A phenylalanine on the target, a carboxymuconolactone decarboxylase family protein from Domibacillus, sat where the heavy chain (HC) and light chain (LC) of an antibody Fv met, with side chains from both closing around its ring. All the structures here, and the effect of every sequence change, were computed rather than measured.

Target sequence: MAPDFRRWIIEAYGEIYGRPHLDKKEQALIVILSLVTQGAHTQLATHIKRGMNAGLTKEQVAECIIQCLPYNSFPRVQQALTILKEIIEE

Starting Fv: VH: QVQLVQSGSEVKKPGASVTVSCKASGYTSDLYFVHWVRQAPGQGLEWIGWIFRLNGLTNYGQKFEDRVSMTRETSISTAYMELRSLRSDDTAVYYCLTIEDTEDEYIDYWGQGTLVTVSS VL: DIQMTQSPSTLSASVGDRVTITCRASQTVGEYVAWYQQKPGKAPNILIYKASNLANGVPARFSGGGSGTEFTLTISGLQPDDFATYYCQQVYTDRLTFGQGTKVEIK

Modelled complex:
């Protein structure tokens, strides 16, 4: 059940978000990490905003993106940081 | 527009240390890497490492890990690279470099370079 | 770290020539190669990003190609301003690595 994060394709997955052991901020970080890895820029922007509304700081989102470096190409990380910058400057 | 301005040239003796500064202007956030690259006279470009401006995380080239330290000052947009235990083959122009990468553009910004001369 | 190997190291050419510089990566870097021009006493200037995209303000006589491990920079109709040293760089990893450079000299 918990390994189904890659099946995240619909906003209506409230059952998955309601699972125990991870809080809303932890779940948001997992979603952000997954979208960075996929290069899904539009969805990444949406879920960064949701994560920050749930209490993630700029620093926490940036750390999440940086943690992708060992497993992702540098352009994935650079472009994700640009998206975060654009959101902060809104 | 982004500009990178480095500290002035330095003359050092073998065994000393040098610190080069890189002040970035025109950035509206701290969400960028400052890379350091050097070029010995008549030679190619050699990557030294980076520092992430926001949190100070660093990643160094294997050749430099034991001798380099990178820091930044959070209150001003300045990054620093210290190279210790200097040898004559550390004589080079040292550049700082930042990259802006979007889906549609790739823009690099280079400092003007800092000549470090290591001689007896 | 990903090794970038350029050839040739030096190239003699005349104005009007077509020249090609090759860069090989030790492992796949996708399309994430940049090309730079450097003149004596100056920092490098980007020419090409993402293997084939011309950077802003770069003349159309410059072109890039390749993917994976093999990349080229081509100058069609060499001009006096093009006698310089050229570097490829992989930007696929955060540990940026450069080719050793190719000096293009007047014949």
């Amino acid at each position: 059940m918990a390994p189904d994060f890659r099946r995240w394709i619909i906003e209506a997955y409230g059952e998955i978000y309601g699972r125990p052991h991870l809080d809303k901020k932890e779940q948001a970080l997992i979603v952000i990490l997954s979208l960075v890895t996929q290069g899904a820029h539009t969805q990444l922007a949406t879920h960064i905003k949701r994560g920050m509304n749930a209490g993630l700081t700029k620093e926490q989102v940036a750390e999440c993106i940086i943690q992708c470096l060992p497993y992702n190409s540098f352009p994935r990380v650079q472009q994700a940081l640009t998206i975060l910058k654009e959101i902060i400057e809104e | 527009q982004v500009q990178l301005v480095q500290s002035g040239s330095e003359v050092k003796k073998p065994g000393a240390s040098v610190t080069v500064s890189c002040k970035a202007s025109g950035y509206t956030s701290d969400l960028y890497f400052v890379h350091w690259v050097r070029q010995a006279p008549g030679q190619g470009l050699e990557w030294i490492g980076w520092i992430f401006r926001l949190n100070g995380l660093t990643n160094y080239g294997q050749k430099f890990e034991d001798r380099v330290s990178m820091t930044r000052e959070t209150s001003i947009s300045t990054a620093y690279m210290e190279l210790r235990s200097l040898r004559s083959d550390d004589t080079a122009v040292y550049y700082c470099l930042t990259i802006e990468d979007t889906e549609d553009e790739y823009i690099d910004y280079w400092g003007q370079g800092t000549l470090v001369t290591v001689s007896s | 770290d990903i090794q970038m190997t350029q050839s040739p190291s030096t190239l003699s050419a005349s104005v009007g020539d077509r020249v090609t510089i090759t860069c090989r990566a030790s492992q796949t870097v996708g399309e994430y190669v940049a090309w730079y021009q450097q003149k004596p006493g100056k920092a490098p200037n980007i020419l090409i990003y993402k293997a084939s995209n011309l950077a802003n303000g770069v003349p159309a006589r410059f072109s890039g190609g390749g993917s994976g491990t093999e990349f080229t920079l081509t100058i069609s109709g060499l001009q006096p301003d093009d006698f310089a040293t050229y570097y490829c760089q992989q930007v696929y990893t955060d540990r940026l690595t450069f080719g050793q450079g190719t000096k293009v000299e007047i014949k």

Numbering runs sequentially along each chain, not by an antibody scheme. Binder residues carry HC or LC, and residues without a prefix are the target's.

That phenylalanine, F74, lay against HC F33, HC H35, LC D94 and LC L96. Beside it, HC F33 and HC F52 shared a hydrophobic patch formed by I66 and L81. The rim was polar: HC D30 paired with K58, HC E100 paired with K85, and HC D101 lay along Q78 and Q79. This Fv was the first reference, the best design so far, on which changes were made and against which they were judged.

In terms of predicted binding, HC F52Y + HC L54M was a large step backward from the reference. The tyrosine still covered I66 and L81, and the methionine reached A62 as well as E59, but elsewhere HC D101 let go of Q79. A hydroxyl may be unwelcome on the hydrophobic patch, though neither change was tested alone.

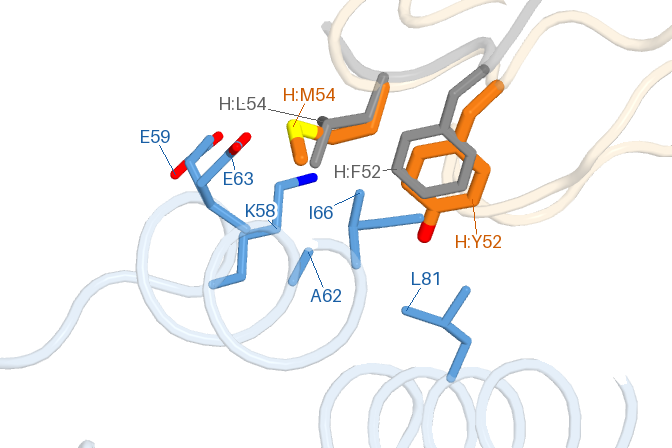
HC F52Y + HC L54M near E59, A62, I66 and L81, with old side chains gray, new ones orange and target residues blue. The close-ups each come from a single predicted structure, whose polar contacts are dashed; the text counts only contacts that most of the models share.

HC H35F + HC L54Q + LC T93L against the reference gave a large predicted advantage to the reference. HC H35 had rested on F74 and HC L54 on E59, while LC T93 grazed F74. The design could not be placed reliably on the target, so crowding around F74 is only a guess.

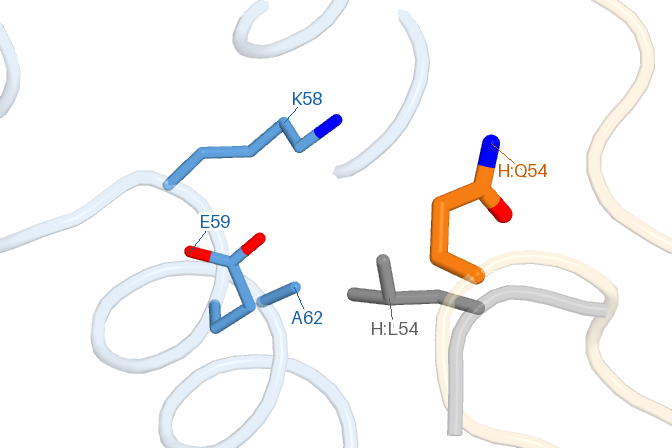
HC L54Q near K58, E59 and A62, laid onto the reference pose.

According to the prediction, HC D30Y + HC L31W + HC F33V made the binder far worse at holding the target. No dependable pose emerged. The changes removed the charge that paired with K58, enlarged the side chain on L84 and K85, and took a ring off the hydrophobic patch; any of these could have mattered.

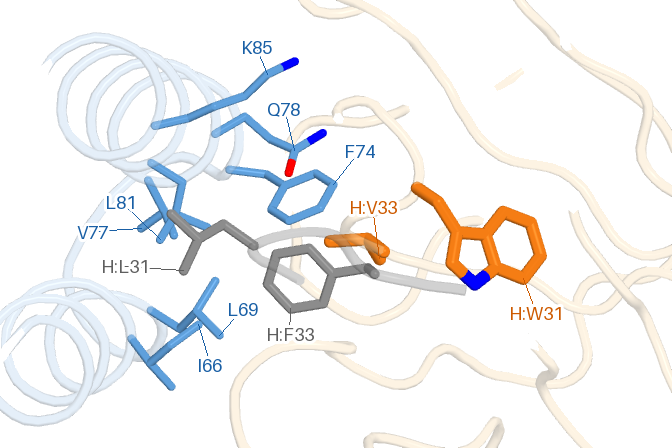
HC L31W + HC F33V near I66, F74, L81 and K85, laid onto the reference pose.

For HC F33V alone, the computed verdict was strongly detrimental. This single change was enough to leave the pose uncertain. The phenylalanine had spanned I66, F74 and L81, and a short, branched valine presumably could not bridge that distance.

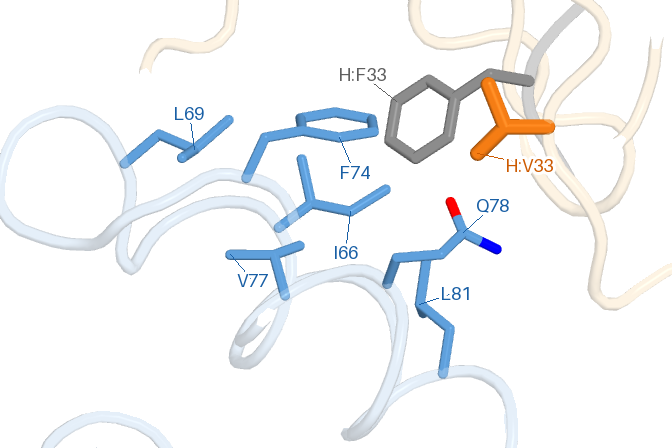
HC F33V with I66, F74 and L81.

In modelled binding, HC F33M was a step down from the reference. Methionine kept F74 and L81 but lost I66. A long, flexible hydrophobic side chain apparently replaced part of the ring's surface, enough to preserve a defined pose where valine had not.

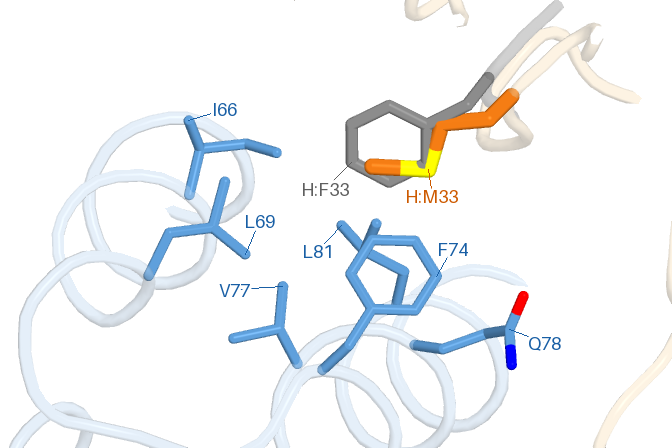
HC F33M with I66, F74 and L81.

Comparing HC F52L with the reference, the prediction favored the reference. Leucine still met I66 and L81, but HC F33 came off I66 and HC N55 lost its hydrogen bond to E63. The larger ring may therefore have helped to position its neighbors.

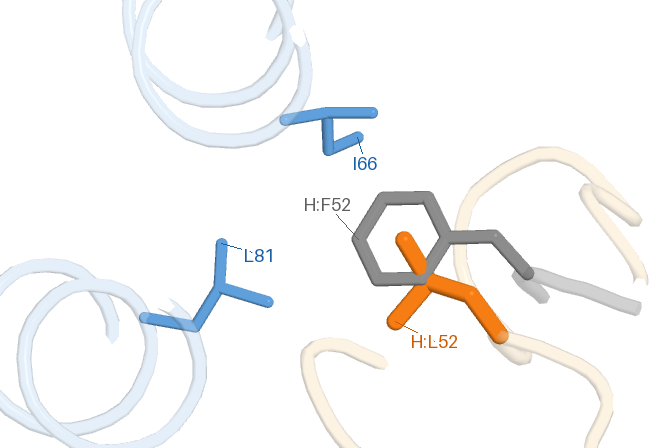
HC F52L beside I66 and L81.

HC L31E was predicted to weaken the binder's hold on the target. Glutamate kept the leucine's contacts with L84 and K85, reached I88 and formed a salt bridge with K58, so these contacts do not explain the loss. Perhaps stripping water from a carboxylate in this partly hydrophobic spot cost more than the new pairing repaid.

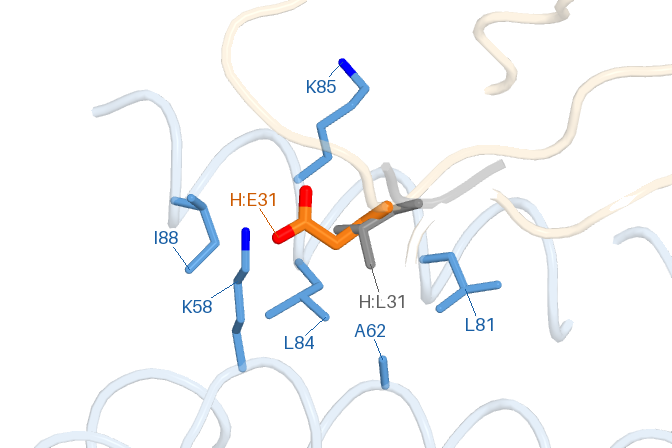
HC L31E among K58, L84, K85 and I88.

HC L31M + HC F33N was computed to be highly detrimental. The old side chains had covered a stretch including F74, L81 and L84, and the new ones could not be located with confidence. A small polar residue at HC 33 is the natural suspect, given the single changes there, but the methionine may have contributed.

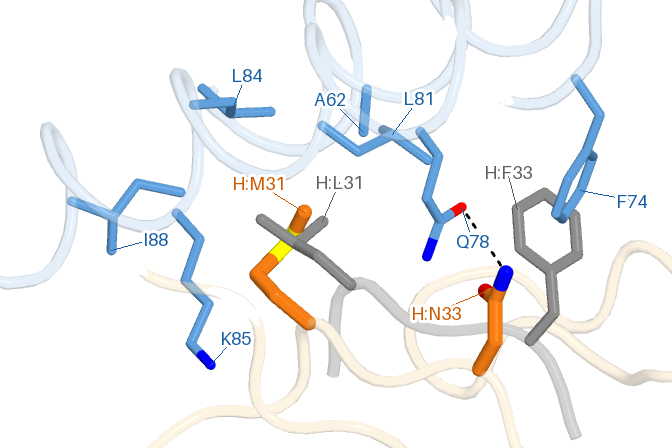
HC L31M + HC F33N near F74, L81, L84 and K85.

In predicted binding, HC F33I + HC L57I + HC E100F fell far behind the reference. The pose was again unresolved. HC L57 had only brushed I66, but the other changes removed both the ring on the hydrophobic patch and the acid paired with K85, which seem the likelier costs.

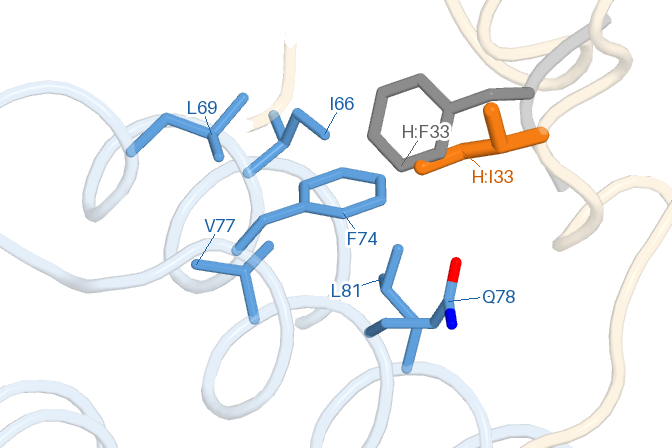
HC F33I with I66, F74 and L81.

Between HC S29T + HC L31I and the reference, the computed advantage lay heavily with the reference. HC S29 had skimmed K85 and E89, and HC L31 had leaned on L84 and K85. Both replacements branch next to the backbone and might have distorted CDR-H1, but there was no trustworthy pose to show it.

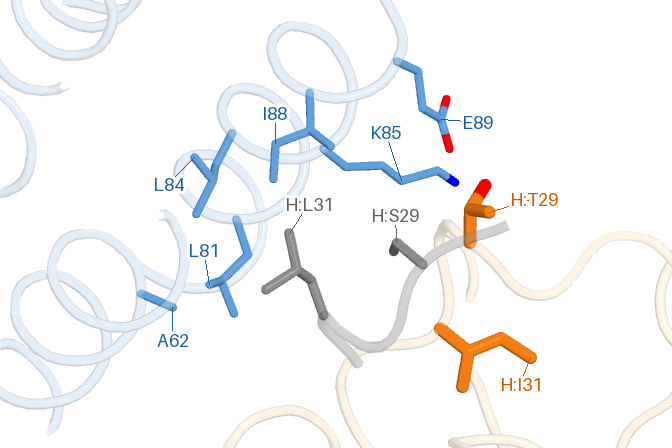
HC S29T + HC L31I near L84, K85 and E89, laid onto the reference pose.

By the prediction, LC T93L alone left the binder worse at holding the target. Leucine, like threonine, only grazed F74, and the contacts offer no explanation.

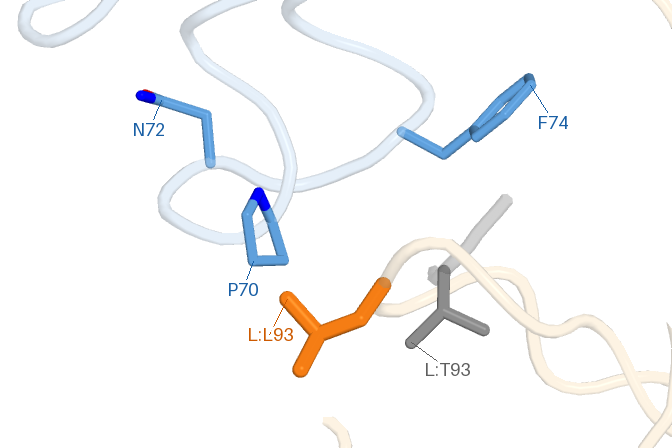
LC T93L near P70, N72 and F74.

The computed verdict on HC D101E was beneficial. Glutamate kept the aspartate's contacts, including the hydrogen bond to Q79 and the backbone hydrogen bond with T82, while gaining a hydrogen bond to Q78 and packing against P75. The extra methylene probably let the same charge reach further along this helix. This design became the reference.

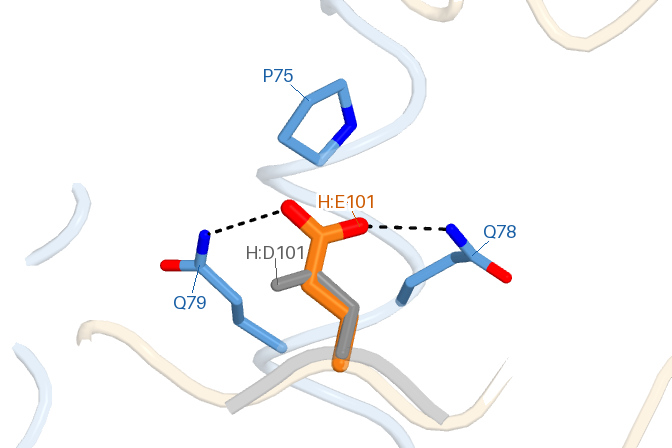
HC D101E with P75, Q78 and Q79.

For expected binding, HC F33L + HC F52N + HC E101T was a major setback relative to the new reference. Both rings over I66 and L81 were gone, as was the long acid at Q78 and Q79. With no reliable pose, the loss could not be apportioned among them.

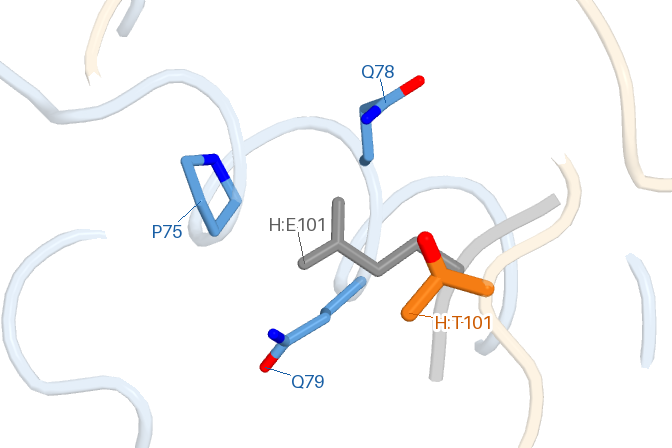
HC E101T near P75, Q78 and Q79, laid onto the reference pose.

HC T102S + LC Y92R + LC D94S against the reference gave the predicted advantage to the new design. Arginine kept the tyrosine's main-chain hydrogen bond with F74 but gave up S73, which LC Y32 now packed against and hydrogen-bonded. LC S94 drew back from L69 and F74, HC W50 gained contact with F74, and HC S102 stayed peripheral. Removing an acid from beside hydrophobic residues may have helped, though no change was isolated. All three were carried forward in the reference.

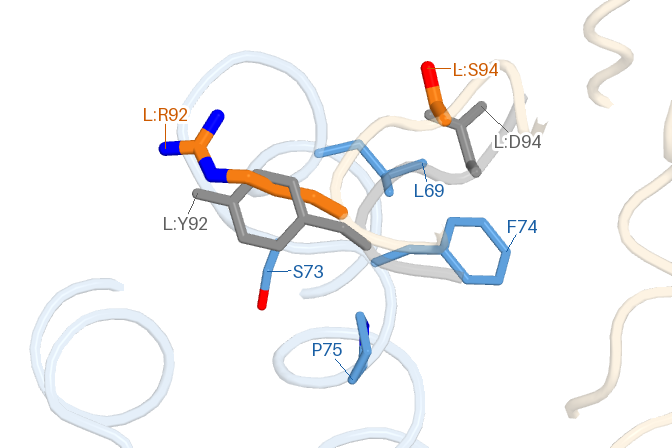
LC Y92R + LC D94S around L69, S73, F74 and P75.

According to the prediction, HC L31W + HC F52L greatly loosened the binder's hold. Tryptophan added I88 to the leucine's contacts, but HC T28 lost its hydrogen bond to E89 and HC D30 its salt bridge to K58. HC F33 also left I66, as it had with HC F52L alone. The bulky indole plausibly pushed its loop neighbors off their partners.

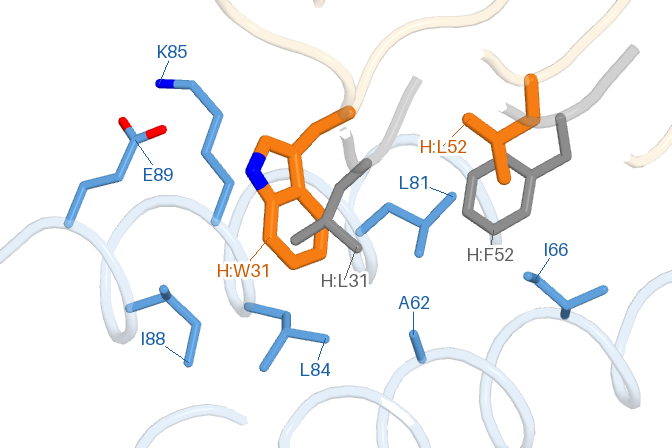
HC L31W + HC F52L near I66, L81, K85 and I88.

HC S29Q + LC G30E came out as beneficial in the computation. Serine had by now settled against K85; glutamine kept that contact, extended to I88 and E89, and hydrogen-bonded to K58, which HC L31 also touched. Neither residue at LC 30 made lasting contact with the target, so the glutamine offers the more visible explanation, though the two were never separated. Both entered the reference.

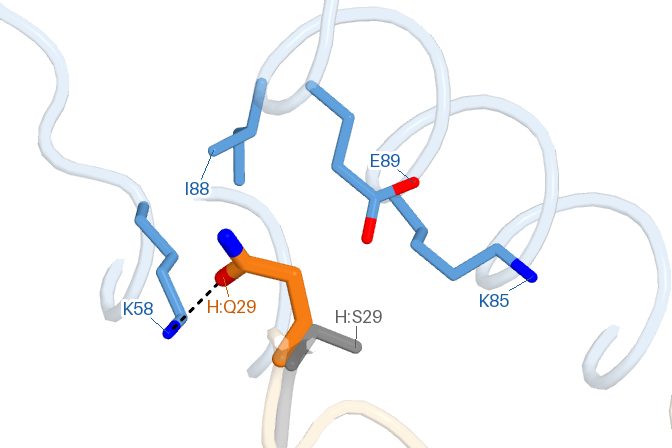
HC S29Q among K58, K85, I88 and E89.

In terms of modelled binding, HC D30Q + HC E101Q + LC S94G was a long step back from the reference. The K58 salt bridge disappeared, and HC Q101 kept P75 and T82 but lost the hydrogen bonds to Q78 and Q79. Glycine gave up only a faint touch on L69. Amides of similar size seemed poor substitutes for these acids, although the three changes were judged together.

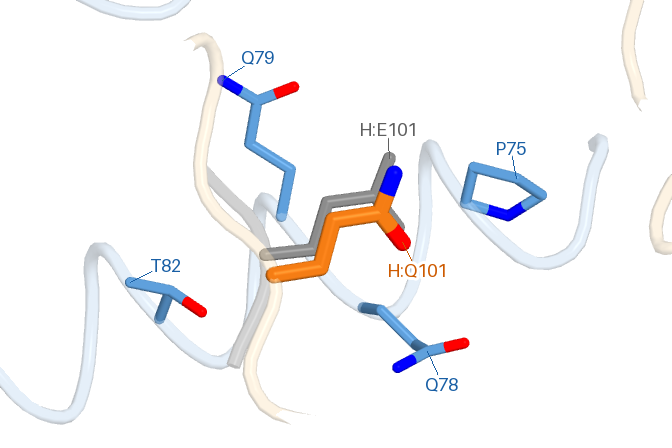
HC E101Q with P75, Q78, Q79 and T82.

With HC N55S + HC E101D + HC E103R set against the reference, the predicted advantage stayed with the reference. Serine lost the hydrogen bond to E63, and aspartate surrendered the P75 contact and Q78 hydrogen bond, reversing the earlier gain. Arginine lost a hydrogen bond that HC E103 made to H41 in the reference. Each change thus removed a polar link, and the losses may have added up.

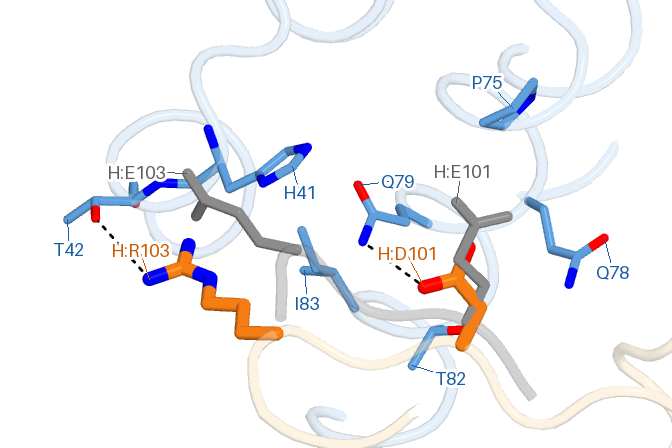
HC E101D + HC E103R near H41, P75, Q78 and Q79.

The best design overall combined HC S29Q + HC D101E + HC T102S with LC G30E + LC Y92R + LC D94S. It was predicted to bind far better than the starting Fv, and its interface was modelled with confidence.

Final Fv: VH: QVQLVQSGSEVKKPGASVTVSCKASGYTQDLYFVHWVRQAPGQGLEWIGWIFRLNGLTNYGQKFEDRVSMTRETSISTAYMELRSLRSDDTAVYYCLTIEESEDEYIDYWGQGTLVTVSS VL: DIQMTQSPSTLSASVGDRVTITCRASQTVEEYVAWYQQKPGKAPNILIYKASNLANGVPARFSGGGSGTEFTLTISGLQPDDFATYYCQQVRTSRLTFGQGTKVEIK

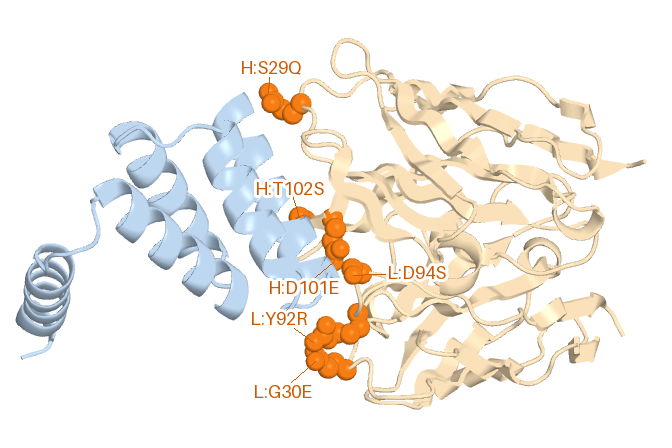
The final complex, with the target pale blue, the binder pale orange and side chains that differ from the start as orange spheres.

For this target, the predictions favored an aromatic center: phenylalanines at HC 33 and HC 52 over I66 and L81, with HC H35 and HC W50 helping to enclose F74. On the light-chain side, they favored a combination with LC Y32 on S73, the LC R92 backbone bonded to F74 and a small, neutral serine at LC 94. At the rim, the preferred design had polar side chains long enough to reach their partners, most clearly glutamate at HC 101 for Q78 and Q79, alongside glutamine at HC 29 for K58 and asparagine at HC 55 for E63. It also kept acids at HC 30, HC 100 and HC 103, facing K58, K85 and H41.

The predictions argued against trading either central phenylalanine for a nonaromatic side chain and against leucine at LC 93. Every design that removed one of those rim acids or replaced the leucine at HC 31 also fared worse, though most carried other changes too. Extra contacts at HC 31, whether from a charged or a bulky residue, did not bring better predicted binding.